The surface this minibinder covers is a patchwork of strands, short helices and loops, where nonpolar side chains lie among acidic and basic ones. It belongs to a pyridoxamine 5'-phosphate oxidase N-terminal domain-containing protein from Lachnospiraceae.

Target sequence: MEMYIQAHNTCALATGAGTFVRCTPIEYSWHDGAFWMFSEGGMKFAALEQNRNVCLAIYDAYDGFDNLGGMQASGEAELVEPYCEEYAAAAAAKKIPLESLKKLPSPMHLIKVTPKHIDFLSSAFQKQGFDCRQSMEF

Starting binder: GNPYFPPPEQRPEYKRVMKEIFKERLAAHDIPYTDELDRLFDDAFEYFVKIEDDDGGMLGLLNVAKRRKNQ

Modelled complex:
Amino acid sequence: MEMYIQAHNTCALATGAGTFVRCTPIEYSWHDGAFWMFSEGGMKFAALEQNRNVCLAIYDAYDGFDNLGGMQASGEAELVEPYCEEYAAAAAAKKIPLESLKKLPSPMHLIKVTPKHIDFLSSAFQKQGFDCRQSMEF
Amino acid sequence: GNPYFPPPEQRPEYKRVMKEIFKERLAAHDIPYTDELDRLFDDAFEYFVKIEDDDGGMLGLLNVAKRRKNQ
Repeated sequence: MEMYIQAHNTCALATGAGTFVRCTPIEYSWHDGAFWMFSEGGMKFAALEQNRNVCLAIYDAYDGFDNLGGMQASGEAELVEPYCEEYAAAAAAKKIPLESLKKLPSPMHLIKVTPKHIDFLSSAFQKQGFDCRQSMEF
Repeated sequence: GNPYFPPPEQRPEYKRVMKEIFKERLAAHDIPYTDELDRLFDDAFEYFVKIEDDDGGMLGLLNVAKRRKNQ
């Protein structure tokens, strides 16, 4: 259900290297088969320098058992070259003015996560007679 | 320390530009820039500077503003 991804704009991004694990609430956009996250910085980059494998979770607040929704996407992260075509497209998707980003003392980081596997959970599937869990491979 | 967070010498300009971006995104979503949102921005920035770790929290303030608009 790609509509679930498009209906949200925030995830929890999990990064890790060895015993270090970081789980970061972060805004994303979804286009061109990837998740795109701008970041000012943070300790997740210490993990990303060692390990490009990541997982992100998108979920709804629990508000009764008939309103369950969530997903986990596992994939590979990469840092996008600032101000390239992909970077500009990600900025536009979030309505962030590219020229304002260029005013920063150092470039804003952009993380691209290409999913390899996504698991979905939705009570909407169960209401339609399907298993509430579905998965996709990439 | 956190080498991935803006160093102290960059923080005043970083704050100024990030607030400009916040205002521009609010305008793009038809959300007025209020004294309440100005205080929210300043408080968030001060907090993240103290801990030297902000994993996209400053950009995410738009979502707080969107939730408040829907009240």

The structures and binding effects described here are all calculated, and only experiments could confirm them. Each step makes replacements in the binder and compares the result with the running best, initially the starting design.

## Step 1: Position 59

Q: What does p.Leu59Gln, in the binder's third helix, do?

A: It is predicted to stabilize the complex greatly, and it gives us a new running best. Leucine rests against target Phe38, Ile96 and Met108, with a backbone hydrogen bond to Glu40. Glutamine instead lies against target Ile26 and hydrogen-bonds to the backbone of Glu27 and Phe38. Its amide probably satisfies polar groups on these strands that a hydrocarbon side chain cannot, although contacts elsewhere also shift.

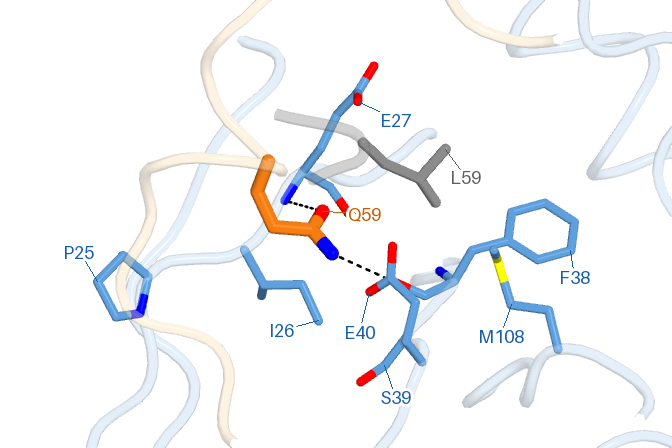
Binder p.Leu59Gln near target Ile26, Glu27 and Phe38, with the old side chain gray, the new one orange and target residues blue. The close-ups each come from a single predicted structure, whose polar contacts are dashed; the discussion ignores those that don't recur across predictions.

## Step 2: Position 48

Q: How does p.Phe48Met fare in the second helix?

A: The model predicts a more stable complex, so methionine joins Gln59 in the running best. Both side chains touch target Glu40, while binder Tyr4, Phe5 and Gln59 pick up contacts. A flexible chain may let the interface settle more closely, but the contact at position 48 does not itself explain the gain.

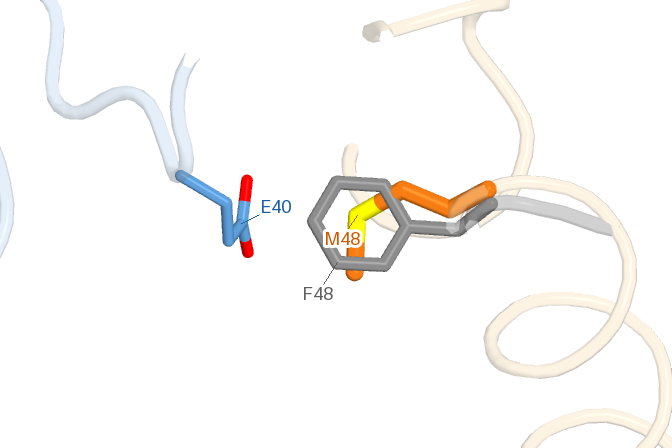
Binder p.Phe48Met beside target Glu40.

## Step 3: An aromatic at 59

Q: What happens with p.Gln59Phe?

A: This replacement is predicted to destabilize the complex, and glutamine stays. The ring touches target Glu27 and Phe38 but cannot reproduce the hydrogen bonds to their backbone. With both leucine and phenylalanine faring worse than glutamine, the site appears to reward hydrogen bonding over nonpolar bulk.

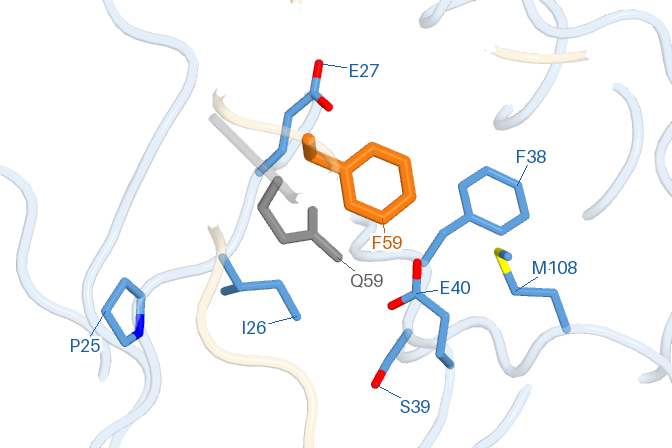
Binder p.Gln59Phe near target Ile26, Glu27 and Phe38.

## Step 4: Position 36

Q: Does p.Glu36Asp, in the second helix, matter?

A: Predicted stability is essentially unchanged, and the running best stands. Neither acid makes a lasting contact with the target, so shortening the side chain probably has little to disturb.

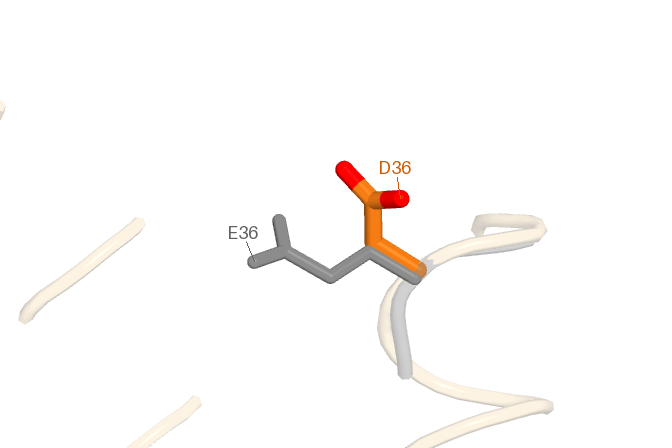
Binder p.Glu36Asp, with no target residue close enough to draw.

## Step 5: Position 10

Q: What follows from p.Gln10Glu in the first helix?

A: The complex is predicted to be about as stable as before, so Gln10 remains. Both residues lie against target Pro105 and hydrogen-bond to Ser106. They are similar in shape and either can accept a hydrogen bond, which may be all this loop needs.

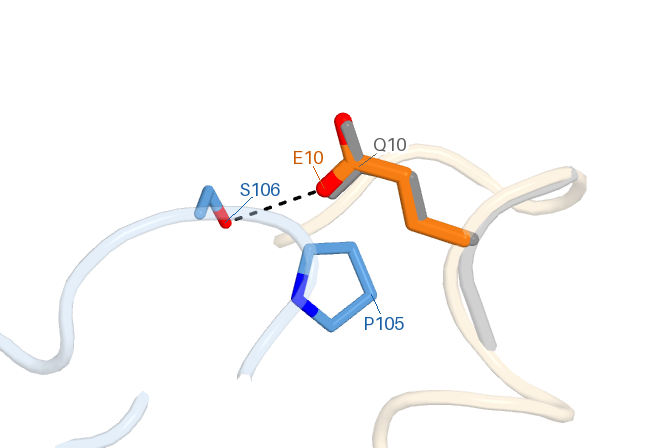
Binder p.Gln10Glu beside target Pro105 and Ser106.

## Step 6: Positions 6 and 25

Q: What about p.Pro6Val/p.Arg25Gln, in the opening loop and first helix?

A: Together they are predicted to destabilize the complex and are not kept. Position 6 only grazes target Glu40 either way. Arg25 forms a salt bridge with target Glu27, hydrogen-bonds to the backbone of Lys94 and leans on Lys94 and Ile96. Glutamine keeps the hydrogen bond and the Ile96 contact but loses the salt bridge. That is a plausible cause, though removing proline could also loosen the loop.

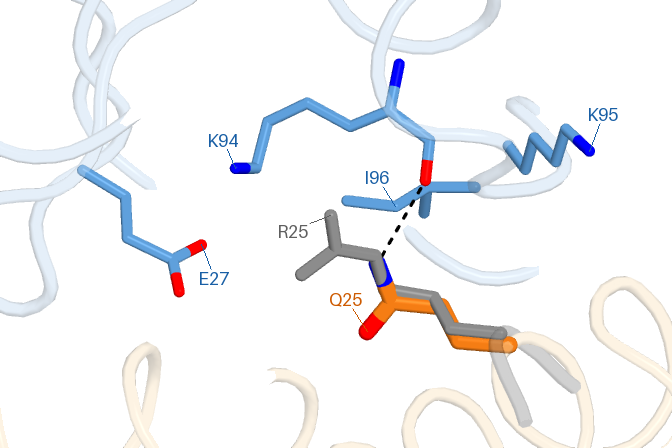
Binder p.Arg25Gln near target Glu27, Lys94 and Ile96.

## Step 7: Position 54

Q: What is the effect of p.Asp54Ser, in the loop before the third helix?

A: It is predicted to leave stability much the same, and aspartate stays. Asp54 hydrogen-bonds to target Ser39 and pairs with Lys44, but sits near the like charge of Glu40. Serine gives up these interactions, touching target Glu40 and making a backbone hydrogen bond with Gly41. Relief from repulsion and the new contacts may offset the lost attraction.

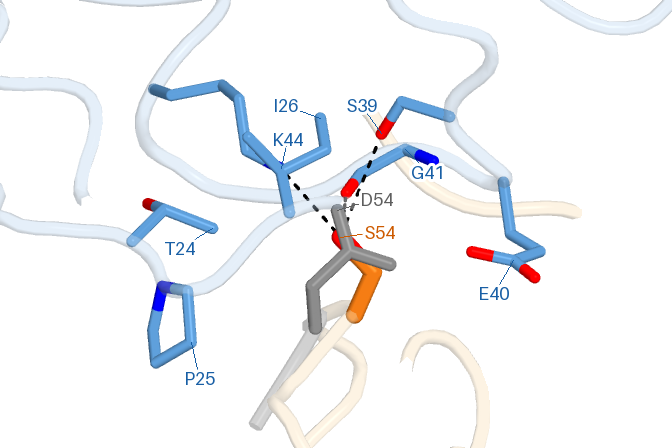
Binder p.Asp54Ser among target Ser39, Glu40, Gly41 and Lys44.

## Step 8: Positions 4 and 25

Q: How does the complex respond to p.Tyr4Ser/p.Arg25Ile?

A: Destabilization is predicted, leaving the running best as it is. Tyr4, in the opening loop, covers target Gly42, Phe45, Ala46 and Glu49 and hydrogen-bonds to Glu49. Little serine keeps the Phe45 contact and hydrogen-bonds to target Gly42 and His109, but loses Ala46 and Glu49. Isoleucine at 25 retains only target Ile96. Both sites lose interactions, so we cannot apportion the cost.

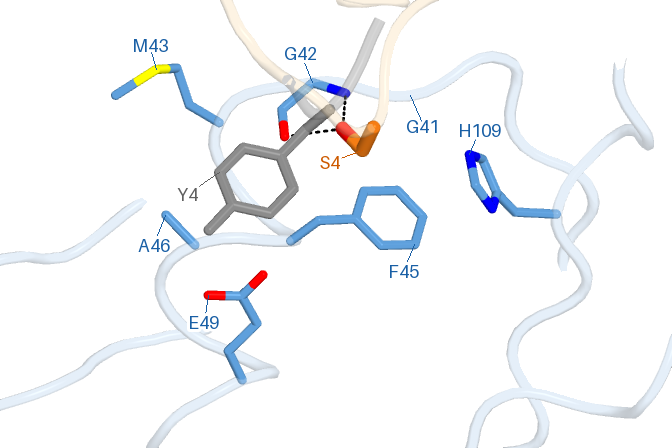
Binder p.Tyr4Ser near target Gly42, Phe45, Ala46, Glu49 and His109.

## Step 9: Positions 25 and 29

Q: Where does p.Arg25Glu/p.His29Tyr, within the first helix, lead?

A: The pair is predicted to destabilize the complex and is set aside. Tyrosine touches target Lys95 just as histidine does. Glutamate keeps only the Ile96 contact and puts a negative charge where arginine pairs with target Glu27. The charge reversal is the likelier cause, though it is not tested alone.

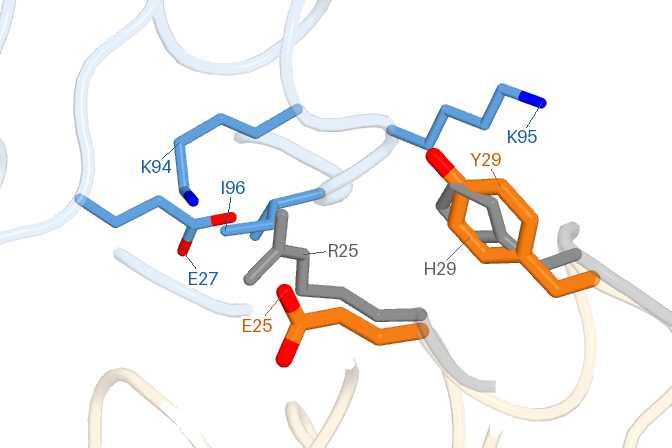
Binder p.Arg25Glu/p.His29Tyr near target Glu27, Lys94, Lys95 and Ile96.

## Step 10: Positions 54 and 58

Q: What comes of p.Asp54Gln/p.Met58Ala, in the third helix and the loop before it?

A: A large destabilization is predicted, and neither replacement is kept. Gln54 loses aspartate's links to target Ser39 and Lys44 and, unlike serine, finds no substitutes. Ala58 loses methionine's faint contact with target Glu40, and binder Tyr4, Phe5 and Gln59 shed contacts too. The region may fit less well overall, but either replacement could be responsible.

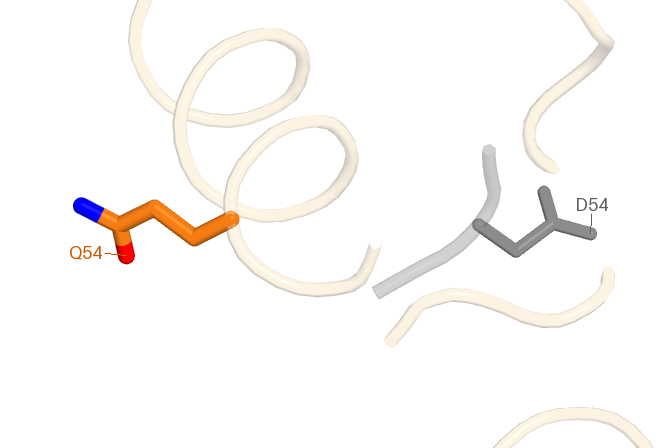
Binder p.Asp54Gln, with the old binder laid onto the new pose and no target residue close enough to draw.

## Step 11: Position 5

Q: What does p.Phe5Trp do in the opening loop?

A: It is predicted to destabilize the complex, so phenylalanine remains. Both rings rest against target Glu40 and Gly41, and the contacts offer no explanation. Perhaps the larger indole is harder to accommodate.

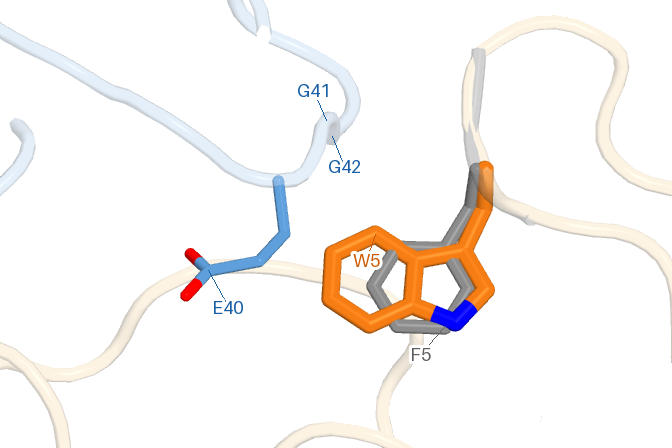
Binder p.Phe5Trp beside target Glu40, Gly41 and Gly42.

## Step 12: Position 13

Q: How does p.Glu13Ala play out in the first helix?

A: No appreciable change in stability is predicted, and the running best holds. Alanine still reaches target Pro105, suggesting that this contact needs only the base of the side chain.

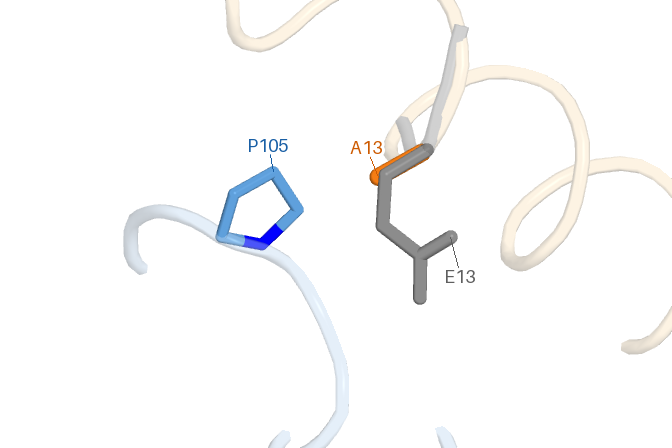
Binder p.Glu13Ala beside target Pro105.

## Step 13: An acid at 4

Q: What should we expect from p.Tyr4Asp?

A: The prediction is a destabilized complex, so tyrosine stays. Aspartate touches target Phe45 and makes a backbone hydrogen bond to His109, but loses tyrosine's contacts with Gly42, Ala46 and Glu49. This lone replacement shows that position 4 matters, probably because a long aromatic side chain can both cover the target helix and reach Glu49.

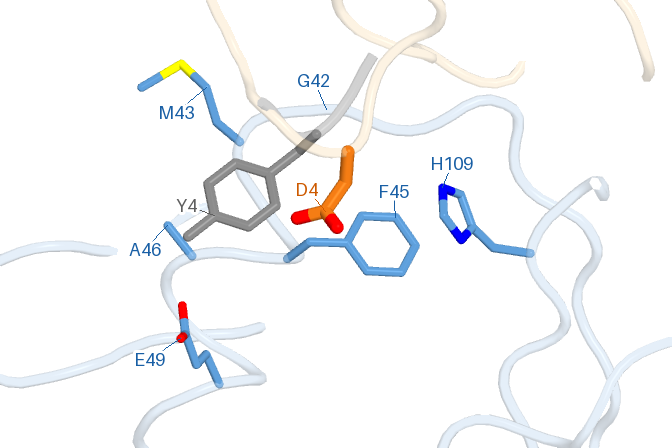
Binder p.Tyr4Asp near target Gly42, Phe45, Ala46, Glu49 and His109.

## Step 14: Positions 11 and 55

Q: What results from p.Arg11Trp/p.Asp55Pro, in the first helix and the loop before the third?

A: The pair is predicted to stabilize the complex, and both enter the running best. Position 11 has no steady target contact before or after, and position 55 only brushes target Pro25. Binder Asp54 even loses its hydrogen bond to target Ser39, so contacts do not explain the gain. Proline might stiffen the loop, or tryptophan might support the fold, but neither is tested separately.

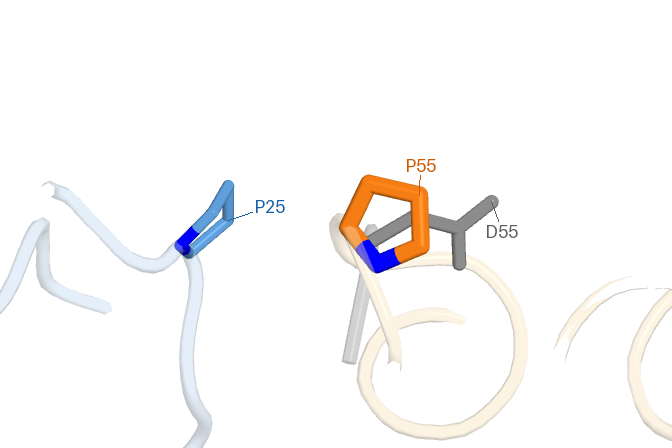
Binder p.Asp55Pro beside target Pro25.

## Step 15: Position 25 alone

Q: What happens with p.Arg25Leu by itself?

A: It is predicted to destabilize the complex severely, and arginine is retained. Leucine touches target Lys95 and Ile96 but forfeits the Glu27 salt bridge and the hydrogen bond to the Lys94 backbone. Binder Ala28 and His29 also lose contact with target Lys95. Arginine's reach and charge seem to anchor this end of the helix, consistent with every earlier variant at this position.

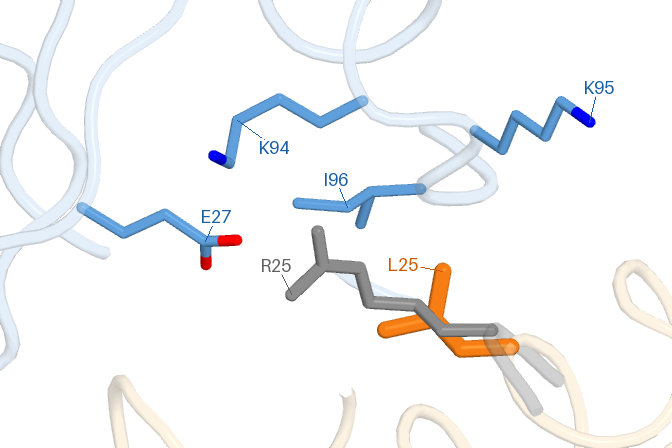
Binder p.Arg25Leu near target Glu27, Lys94, Lys95 and Ile96.

## Step 16: An aliphatic at 48

Q: How does p.Met48Leu compare?

A: It is predicted to be roughly neutral for stability, so methionine stays. Leucine touches target Glu40 as methionine does, suggesting that a medium-sized nonpolar side chain suffices and sulfur is unnecessary.

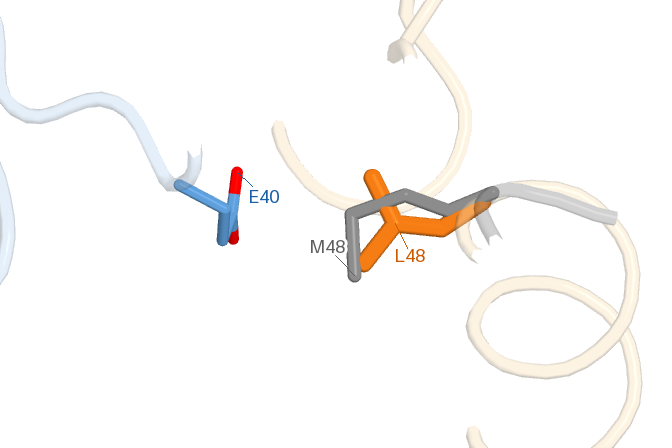
Binder p.Met48Leu beside target Glu40.

## What the target favors

The best design overall comes from step 14 and carries p.Arg11Trp/p.Phe48Met/p.Asp55Pro/p.Leu59Gln. It is predicted to form a far more stable complex than the starting binder, with a confidently modelled interface.

Final binder: GNPYFPPPEQWPEYKRVMKEIFKERLAAHDIPYTDELDRLFDDAFEYMVKIEDDPGGMQGLLNVAKRRKNQ

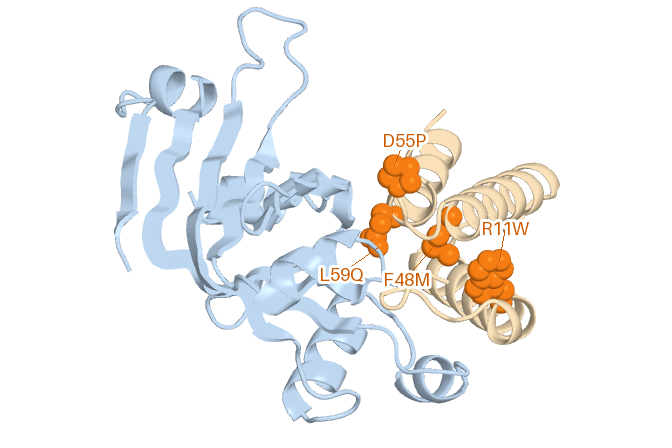
The final complex, with the target pale blue, the binder pale orange and side chains that differ from the start as orange spheres.

The predictions favor three binder anchors: Gln59, an amide for the backbone of target Glu27 and Phe38; Arg25, a long cation for target Glu27 and the Lys94 backbone; and Tyr4, a hydroxyl-bearing ring for target Phe45, Ala46 and Glu49. Around them, binder Tyr14, Val17, Met18 and Ile21 cover the target's Ser100 to Met108 stretch, while binder Glu20 and Asp53 pair with target basic residues, though none of these is varied here.

Near target Glu40, the predictions prefer methionine or leucine at binder position 48 and phenylalanine over tryptophan at 5, and they accept aspartate or serine at 54. Trp11 and Pro55 are supported only as a pair, while positions 10, 13 and 36 tolerate the replacements tried. The models argue against combining Gln54 with Ala58, putting a small residue at 4, removing the positive charge at 25, or placing a nonpolar side chain at 59.